Side-chain requirements of a minibinder against an anti-sigma factor antagonist

The target is an anti-sigma factor antagonist from Pseudonocardia, with the sequence: MSSETPTGVGGDQGPDVGEVVRFEVTEHGDGAVVVGVHGEIDTMTAPVLSERLAERIGSASLLVVDLTRVTFLGSAGLAALVEGKEKAENAGSRLRLVCGSHAVTRALEATNLMSLFDVADGVPEALRTA

The starting design is a helical minibinder of 87 residues: SMRLLFPGIIKALSPLMAKLLKLVLEKGISEKEVNKEVEKAKKKFENEPKMARKFVDSMIQGNKNLVRTGTPEEMEDSIEVFENLAN

The site is built mainly from two target helices. One presents S75, L78, A79 and V82, followed by the acidic E83 and E86. The other presents R106, A110 and T111, and leads on to N112, L113 and L116. The binder meets this surface with its first, third and fourth helices. All structures and outcomes here are computed rather than measured, and reflect how a predictive model rates each interface. Every candidate makes one edit to the running best, initially the starting design.

R3->N, in the binder's first helix, is predicted to be neutral. Arginine lies against target E83, and asparagine stays there while adding a hydrogen bond. The new bond brings no evident advantage, and the starting design remains the running best.

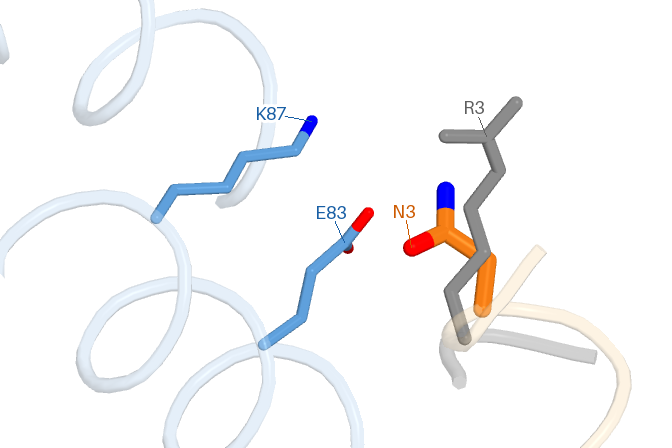
Binder edit R3->N, with the old side chain in gray, the new one in orange, and target E83 and K87 in blue. Each close-up shows one of several predicted models, with close polar atoms joined by dashes; some don't hold up in repeat predictions, and the text doesn't count them.

S58->A, in the third helix, is predicted to strengthen binding. The serine's hydrogen bond to the backbone of target N112 disappears, but the binder's own backbone still bonds to that residue, and alanine now rests against target L116. A methyl group plausibly suits this leucine neighbor better than a hydroxyl does, and alanine also favors helices. The edit is carried forward.

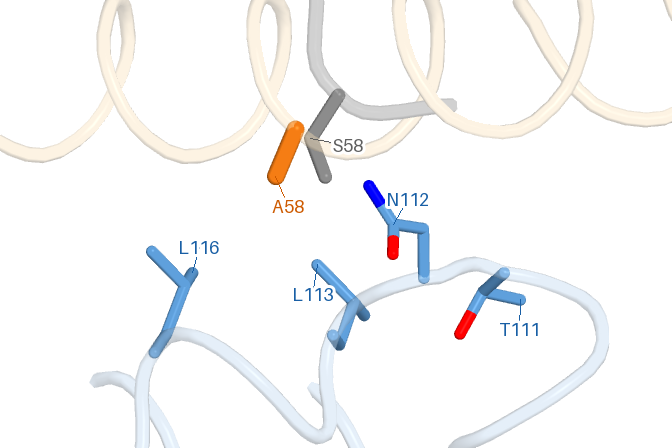
Binder edit S58->A beside target T111, N112, L113 and L116.

With K54->I, a turn earlier in the same helix, predicted binding is reduced. Lysine and isoleucine both only graze target L116, so the added hydrophobic character buys no packing. The contacts do not explain the loss, and lysine stays.

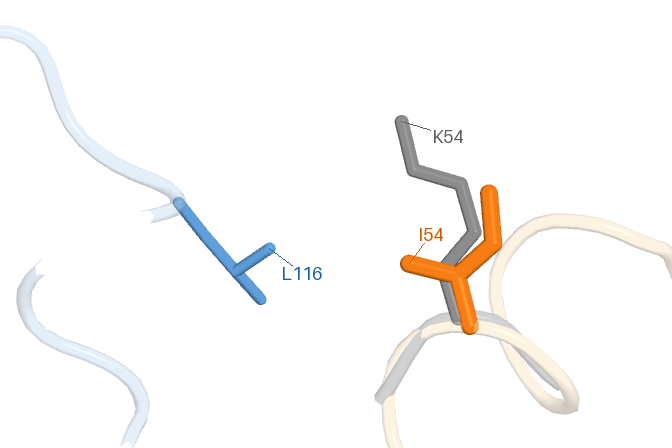
Binder edit K54->I near target L116.

Q61->N, also in the third helix, is predicted to be tolerated. Either amide has only marginal contact with target N112, so shortening the side chain probably removes little. The running best stands.

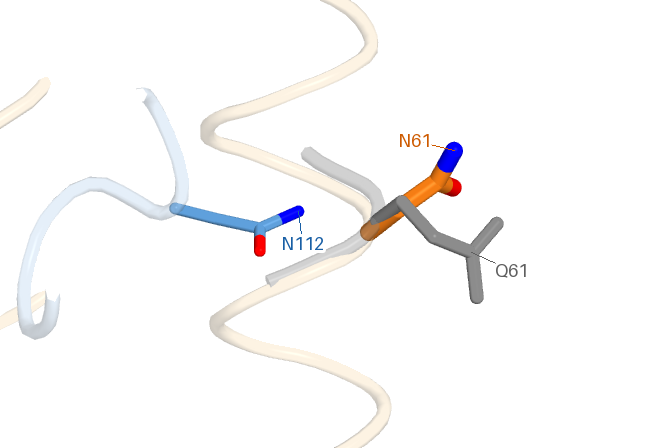
Binder edit Q61->N near target N112.

In the fourth helix, V81->A is predicted to weaken binding. Valine sits against target R106 and A110, whereas alanine reaches only R106, and the adjacent binder residue F82 loses touch with target T111. The branched side chain appears to fill space over the small A110 that alanine leaves empty. Valine is retained.

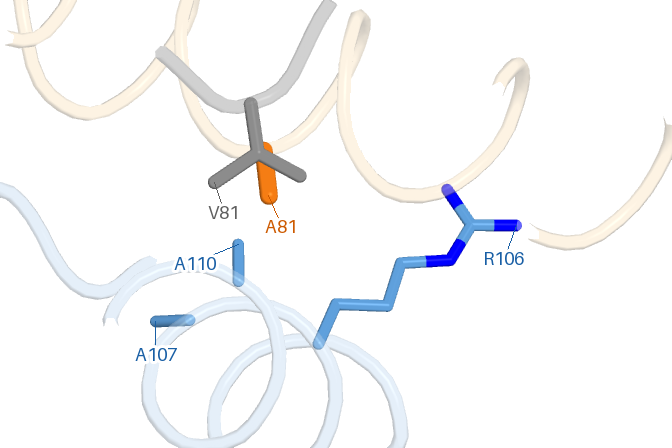
Binder edit V81->A with target R106, A107 and A110.

The candidate carrying M51->H, in the third helix, leaves predicted binding unchanged. Histidine leans on target E86 as methionine does, and elsewhere binder L85 gains a backbone hydrogen bond to target S75. The ring seems an adequate substitute at this polar edge of the site, but it is not adopted.

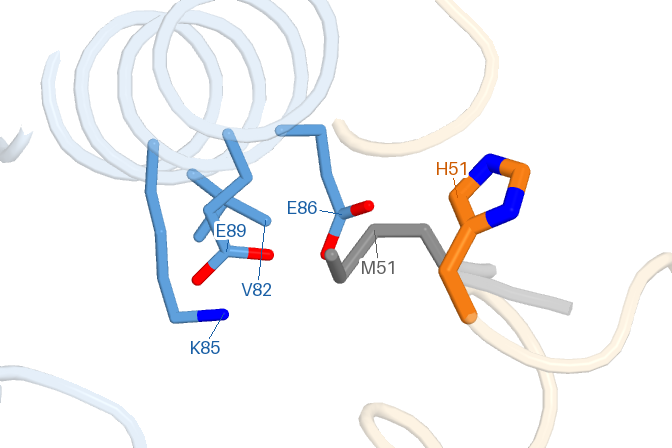
Binder edit M51->H with target V82, K85, E86 and E89.

E80->R, a charge reversal in the fourth helix, is predicted to be neutral. Glutamate forms a salt bridge with target R106, while arginine makes no lasting contact with the target. Binder D77 takes over the pairing with R106, which may compensate, and binder P7 gains contact with target A76. The running best keeps its glutamate.

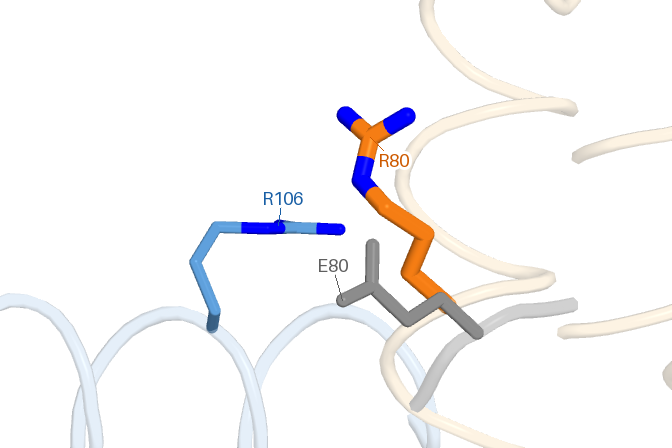
Binder edit E80->R and target R106.

With E80->N at the same position, predicted binding is unchanged. Asparagine also lets go of target R106, and binder D77 again supplies the salt bridge. An uncharged residue thus fares like a positive one, and the edit is set aside.

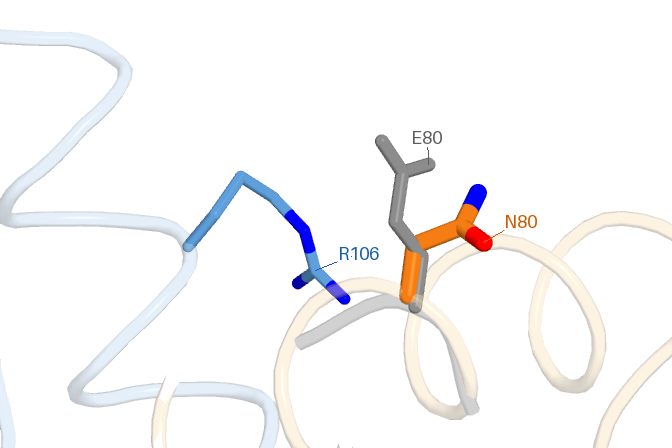
Binder edit E80->N and target R106.

M59->Y, in the third helix, is predicted to be deleterious. Methionine contacts target T111, and tyrosine touches both T111 and L113, so no lost contact accounts for the result. The rigid ring and its hydroxyl may fit less comfortably than flexible methionine, which stays.

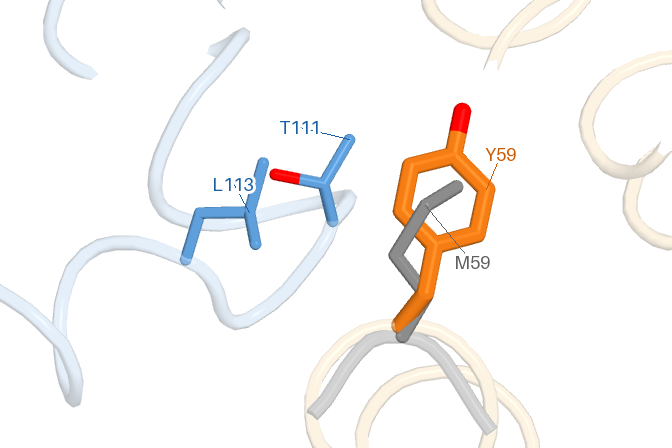
Binder edit M59->Y beside target T111 and L113.

M51->G is predicted to weaken binding and is not kept. Without a side chain, this binder position all but loses its contact with target E86, and glycine may also loosen the third helix. Since histidine is tolerated here, the position seems to need some bulk more than methionine in particular.

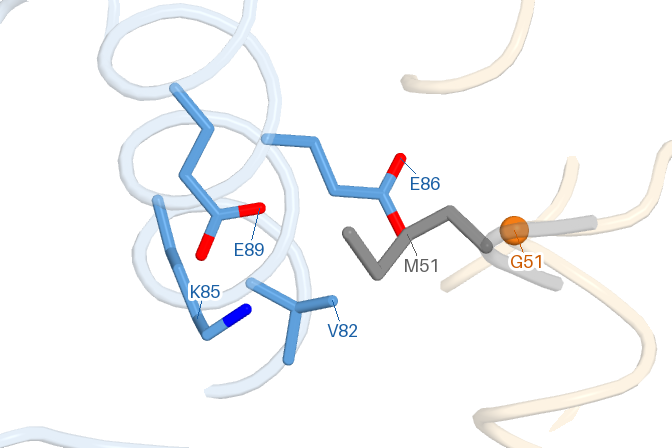
Binder edit M51->G with target V82, K85, E86 and E89.

E80->L is predicted to be tolerated, leaving the running best as it is. Leucine finds no stable partner on the target, and this time no replacement salt bridge to target R106 appears. Taken together, the edits at binder position 80 suggest that this charge pair contributes little, whether or not binder D77 steps in.

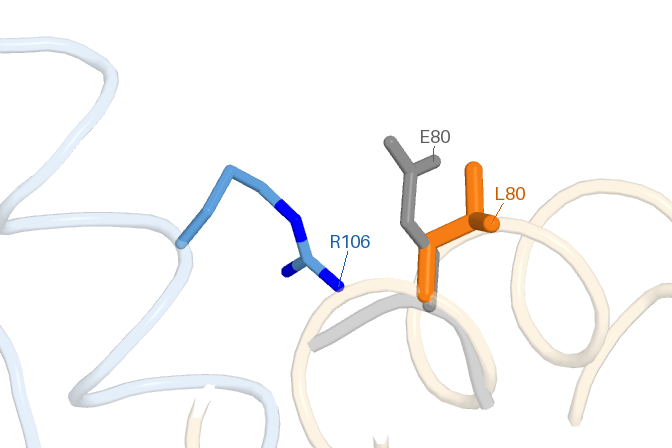
Binder edit E80->L and target R106.

V81->D, at the neighboring position, is predicted to be severely damaging. Aspartate forms a salt bridge with target R106 and still touches A110. However, binder F82 parts from target T111, and binder L85 from target G74 and L78. A carboxylate is costly to bury, and it appears to unsettle the nonpolar packing along the fourth helix by far more than the new charge pair repays. The edit is discarded.

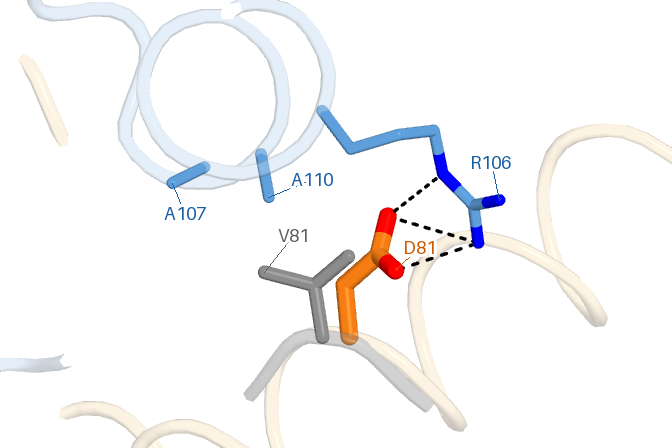
Binder edit V81->D with target R106, A107 and A110.

P7->T, in the first helix, is predicted to strengthen binding greatly. Proline rests on target A79, whereas threonine only brushes S75, A76 and A79. The added contacts arise a turn away, where binder R3 now hydrogen-bonds to target S50 and lies along target A79 and A80. Proline lacks a backbone amide hydrogen and tends to distort helices, so its removal may let this helix settle more closely. Whether threonine itself matters is untested. This candidate, carrying both S58->A and P7->T, becomes the running best.

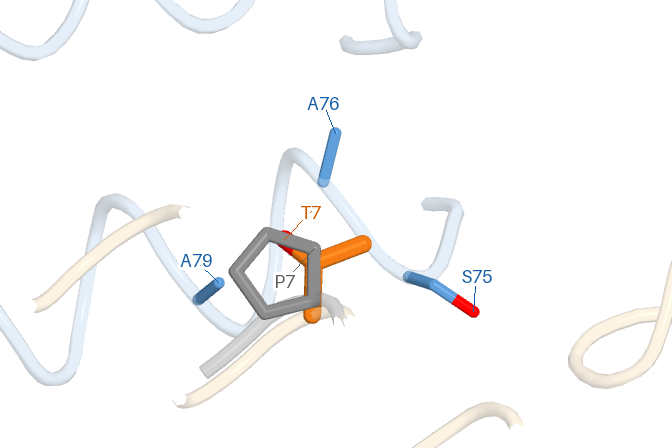
Binder edit P7->T beside target S75, A76 and A79.

With L85->K, near the end of the fourth helix, predicted binding is sharply reduced. Leucine nestles against target G74 and L78 and makes a backbone hydrogen bond to S75, while lysine merely skims target L73, G74 and S75. The surface formed by a glycine and a leucine probably calls for a nonpolar partner and offers nothing to balance a charge. Leucine is kept.

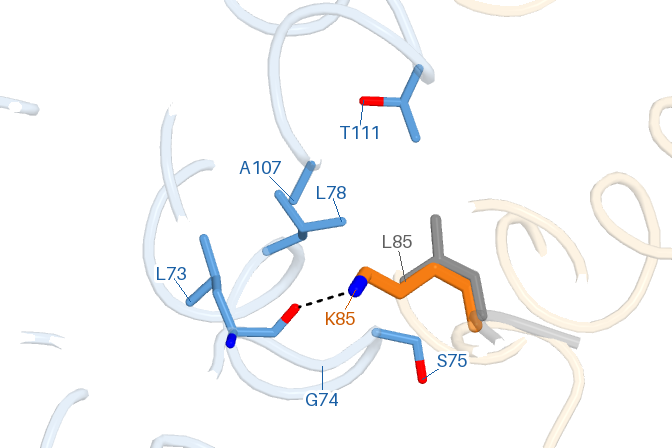
Binder edit L85->K among target L73, G74, S75, L78, A107 and T111.

V81->H is predicted to be strongly deleterious and is not carried forward. Histidine preserves the contacts with target R106 and A110, but the surrounding interface changes. Binder K11 loses target S75, binder M59 loses target T111, and the salt bridge from binder E80 to R106 breaks, although binder M51 gains contact with target V82. The larger, polar ring may prop the surfaces apart. Alongside alanine and aspartate, it points to a need for a nonpolar side chain of about valine's size.

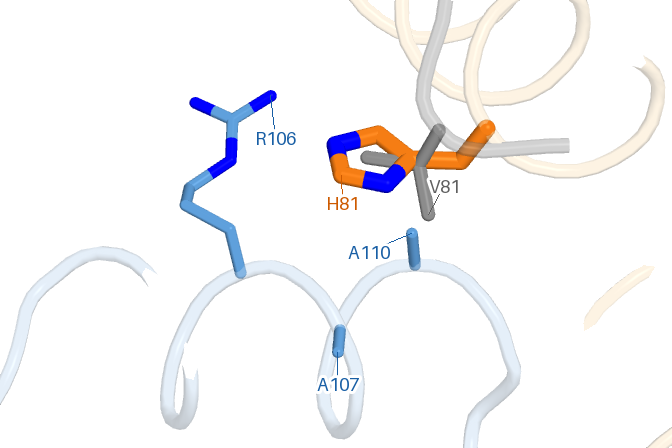
Binder edit V81->H with target R106, A107 and A110.

I10->K, in the first helix, is predicted to weaken binding greatly. Isoleucine lies against target S75 and L78, whereas lysine holds no consistent contact and the binder shifts on the target. Binder M2 moves from target E86 to E83, binder F6 picks up target S75 and A76, and binder R3 loses target P47 and S50. Such a rearrangement suggests that isoleucine is a hydrophobic anchor that positions the whole helix, and it stays in the running best.

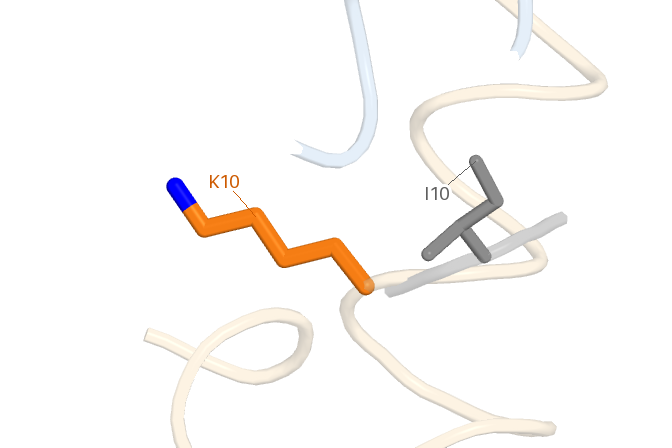
Binder edit I10->K, with the old binder laid onto the new pose and no target residue close enough to be drawn.

F55->V, in the third helix, is predicted to be beneficial. Valine touches target V82 and L113 just as phenylalanine does. Elsewhere, binder I10 extends its contacts to target A79 and L113, and binder T7 settles against target A76, while binder R3 gives up a salt bridge with target E83. The smaller side chain may leave room for the first helix to approach while still covering the nonpolar patch. The edit is carried forward.

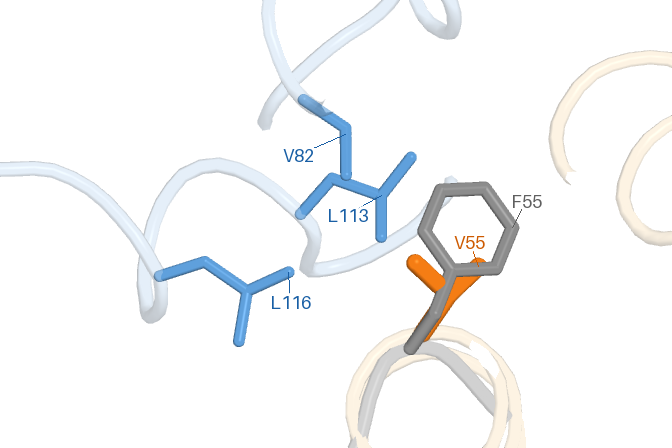
Binder edit F55->V beside target V82, L113 and L116.

The best design overall combines P7->T, F55->V and S58->A. Its interface is modelled with confidence, and its predicted binding is greatly improved over the start. Its sequence is: SMRLLFTGIIKALSPLMAKLLKLVLEKGISEKEVNKEVEKAKKKFENEPKMARKVVDAMIQGNKNLVRTGTPEEMEDSIEVFENLAN

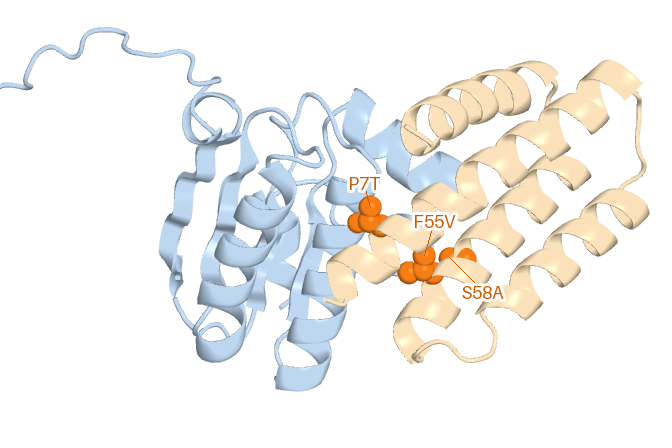
The whole final complex, with the target in pale blue, the binder in pale orange, and the side chains that differ from the start as orange spheres.

Against this target, the predictions favor nonpolar side chains of well-matched size over the surface around target G74, L78, A110 and L113. Binder positions 10, 81 and 85 appear to carry the interface, with isoleucine against target S75 and L78, valine against target R106 and A110, and leucine against target G74 and L78. The charged residue tried at each is predicted to be very damaging, and position 81 accepts neither the smaller alanine nor the larger histidine. On the binder's third helix, the predictions prefer valine to phenylalanine at 55, alanine to serine at 58, and methionine to tyrosine at 59. On the first, they strongly prefer threonine to proline at 7.

The rim of the binder allows more freedom. Positions 3 and 61 accept asparagine, though R3 is tested only before it gains its wider contacts, and position 80 accepts charged, polar and nonpolar residues alike. Position 51 takes methionine or histidine, but glycine there is disfavored, as is isoleucine at 54. Above all, the predictions favor preserving close nonpolar packing, and disfavor trading it for a salt bridge to target R106.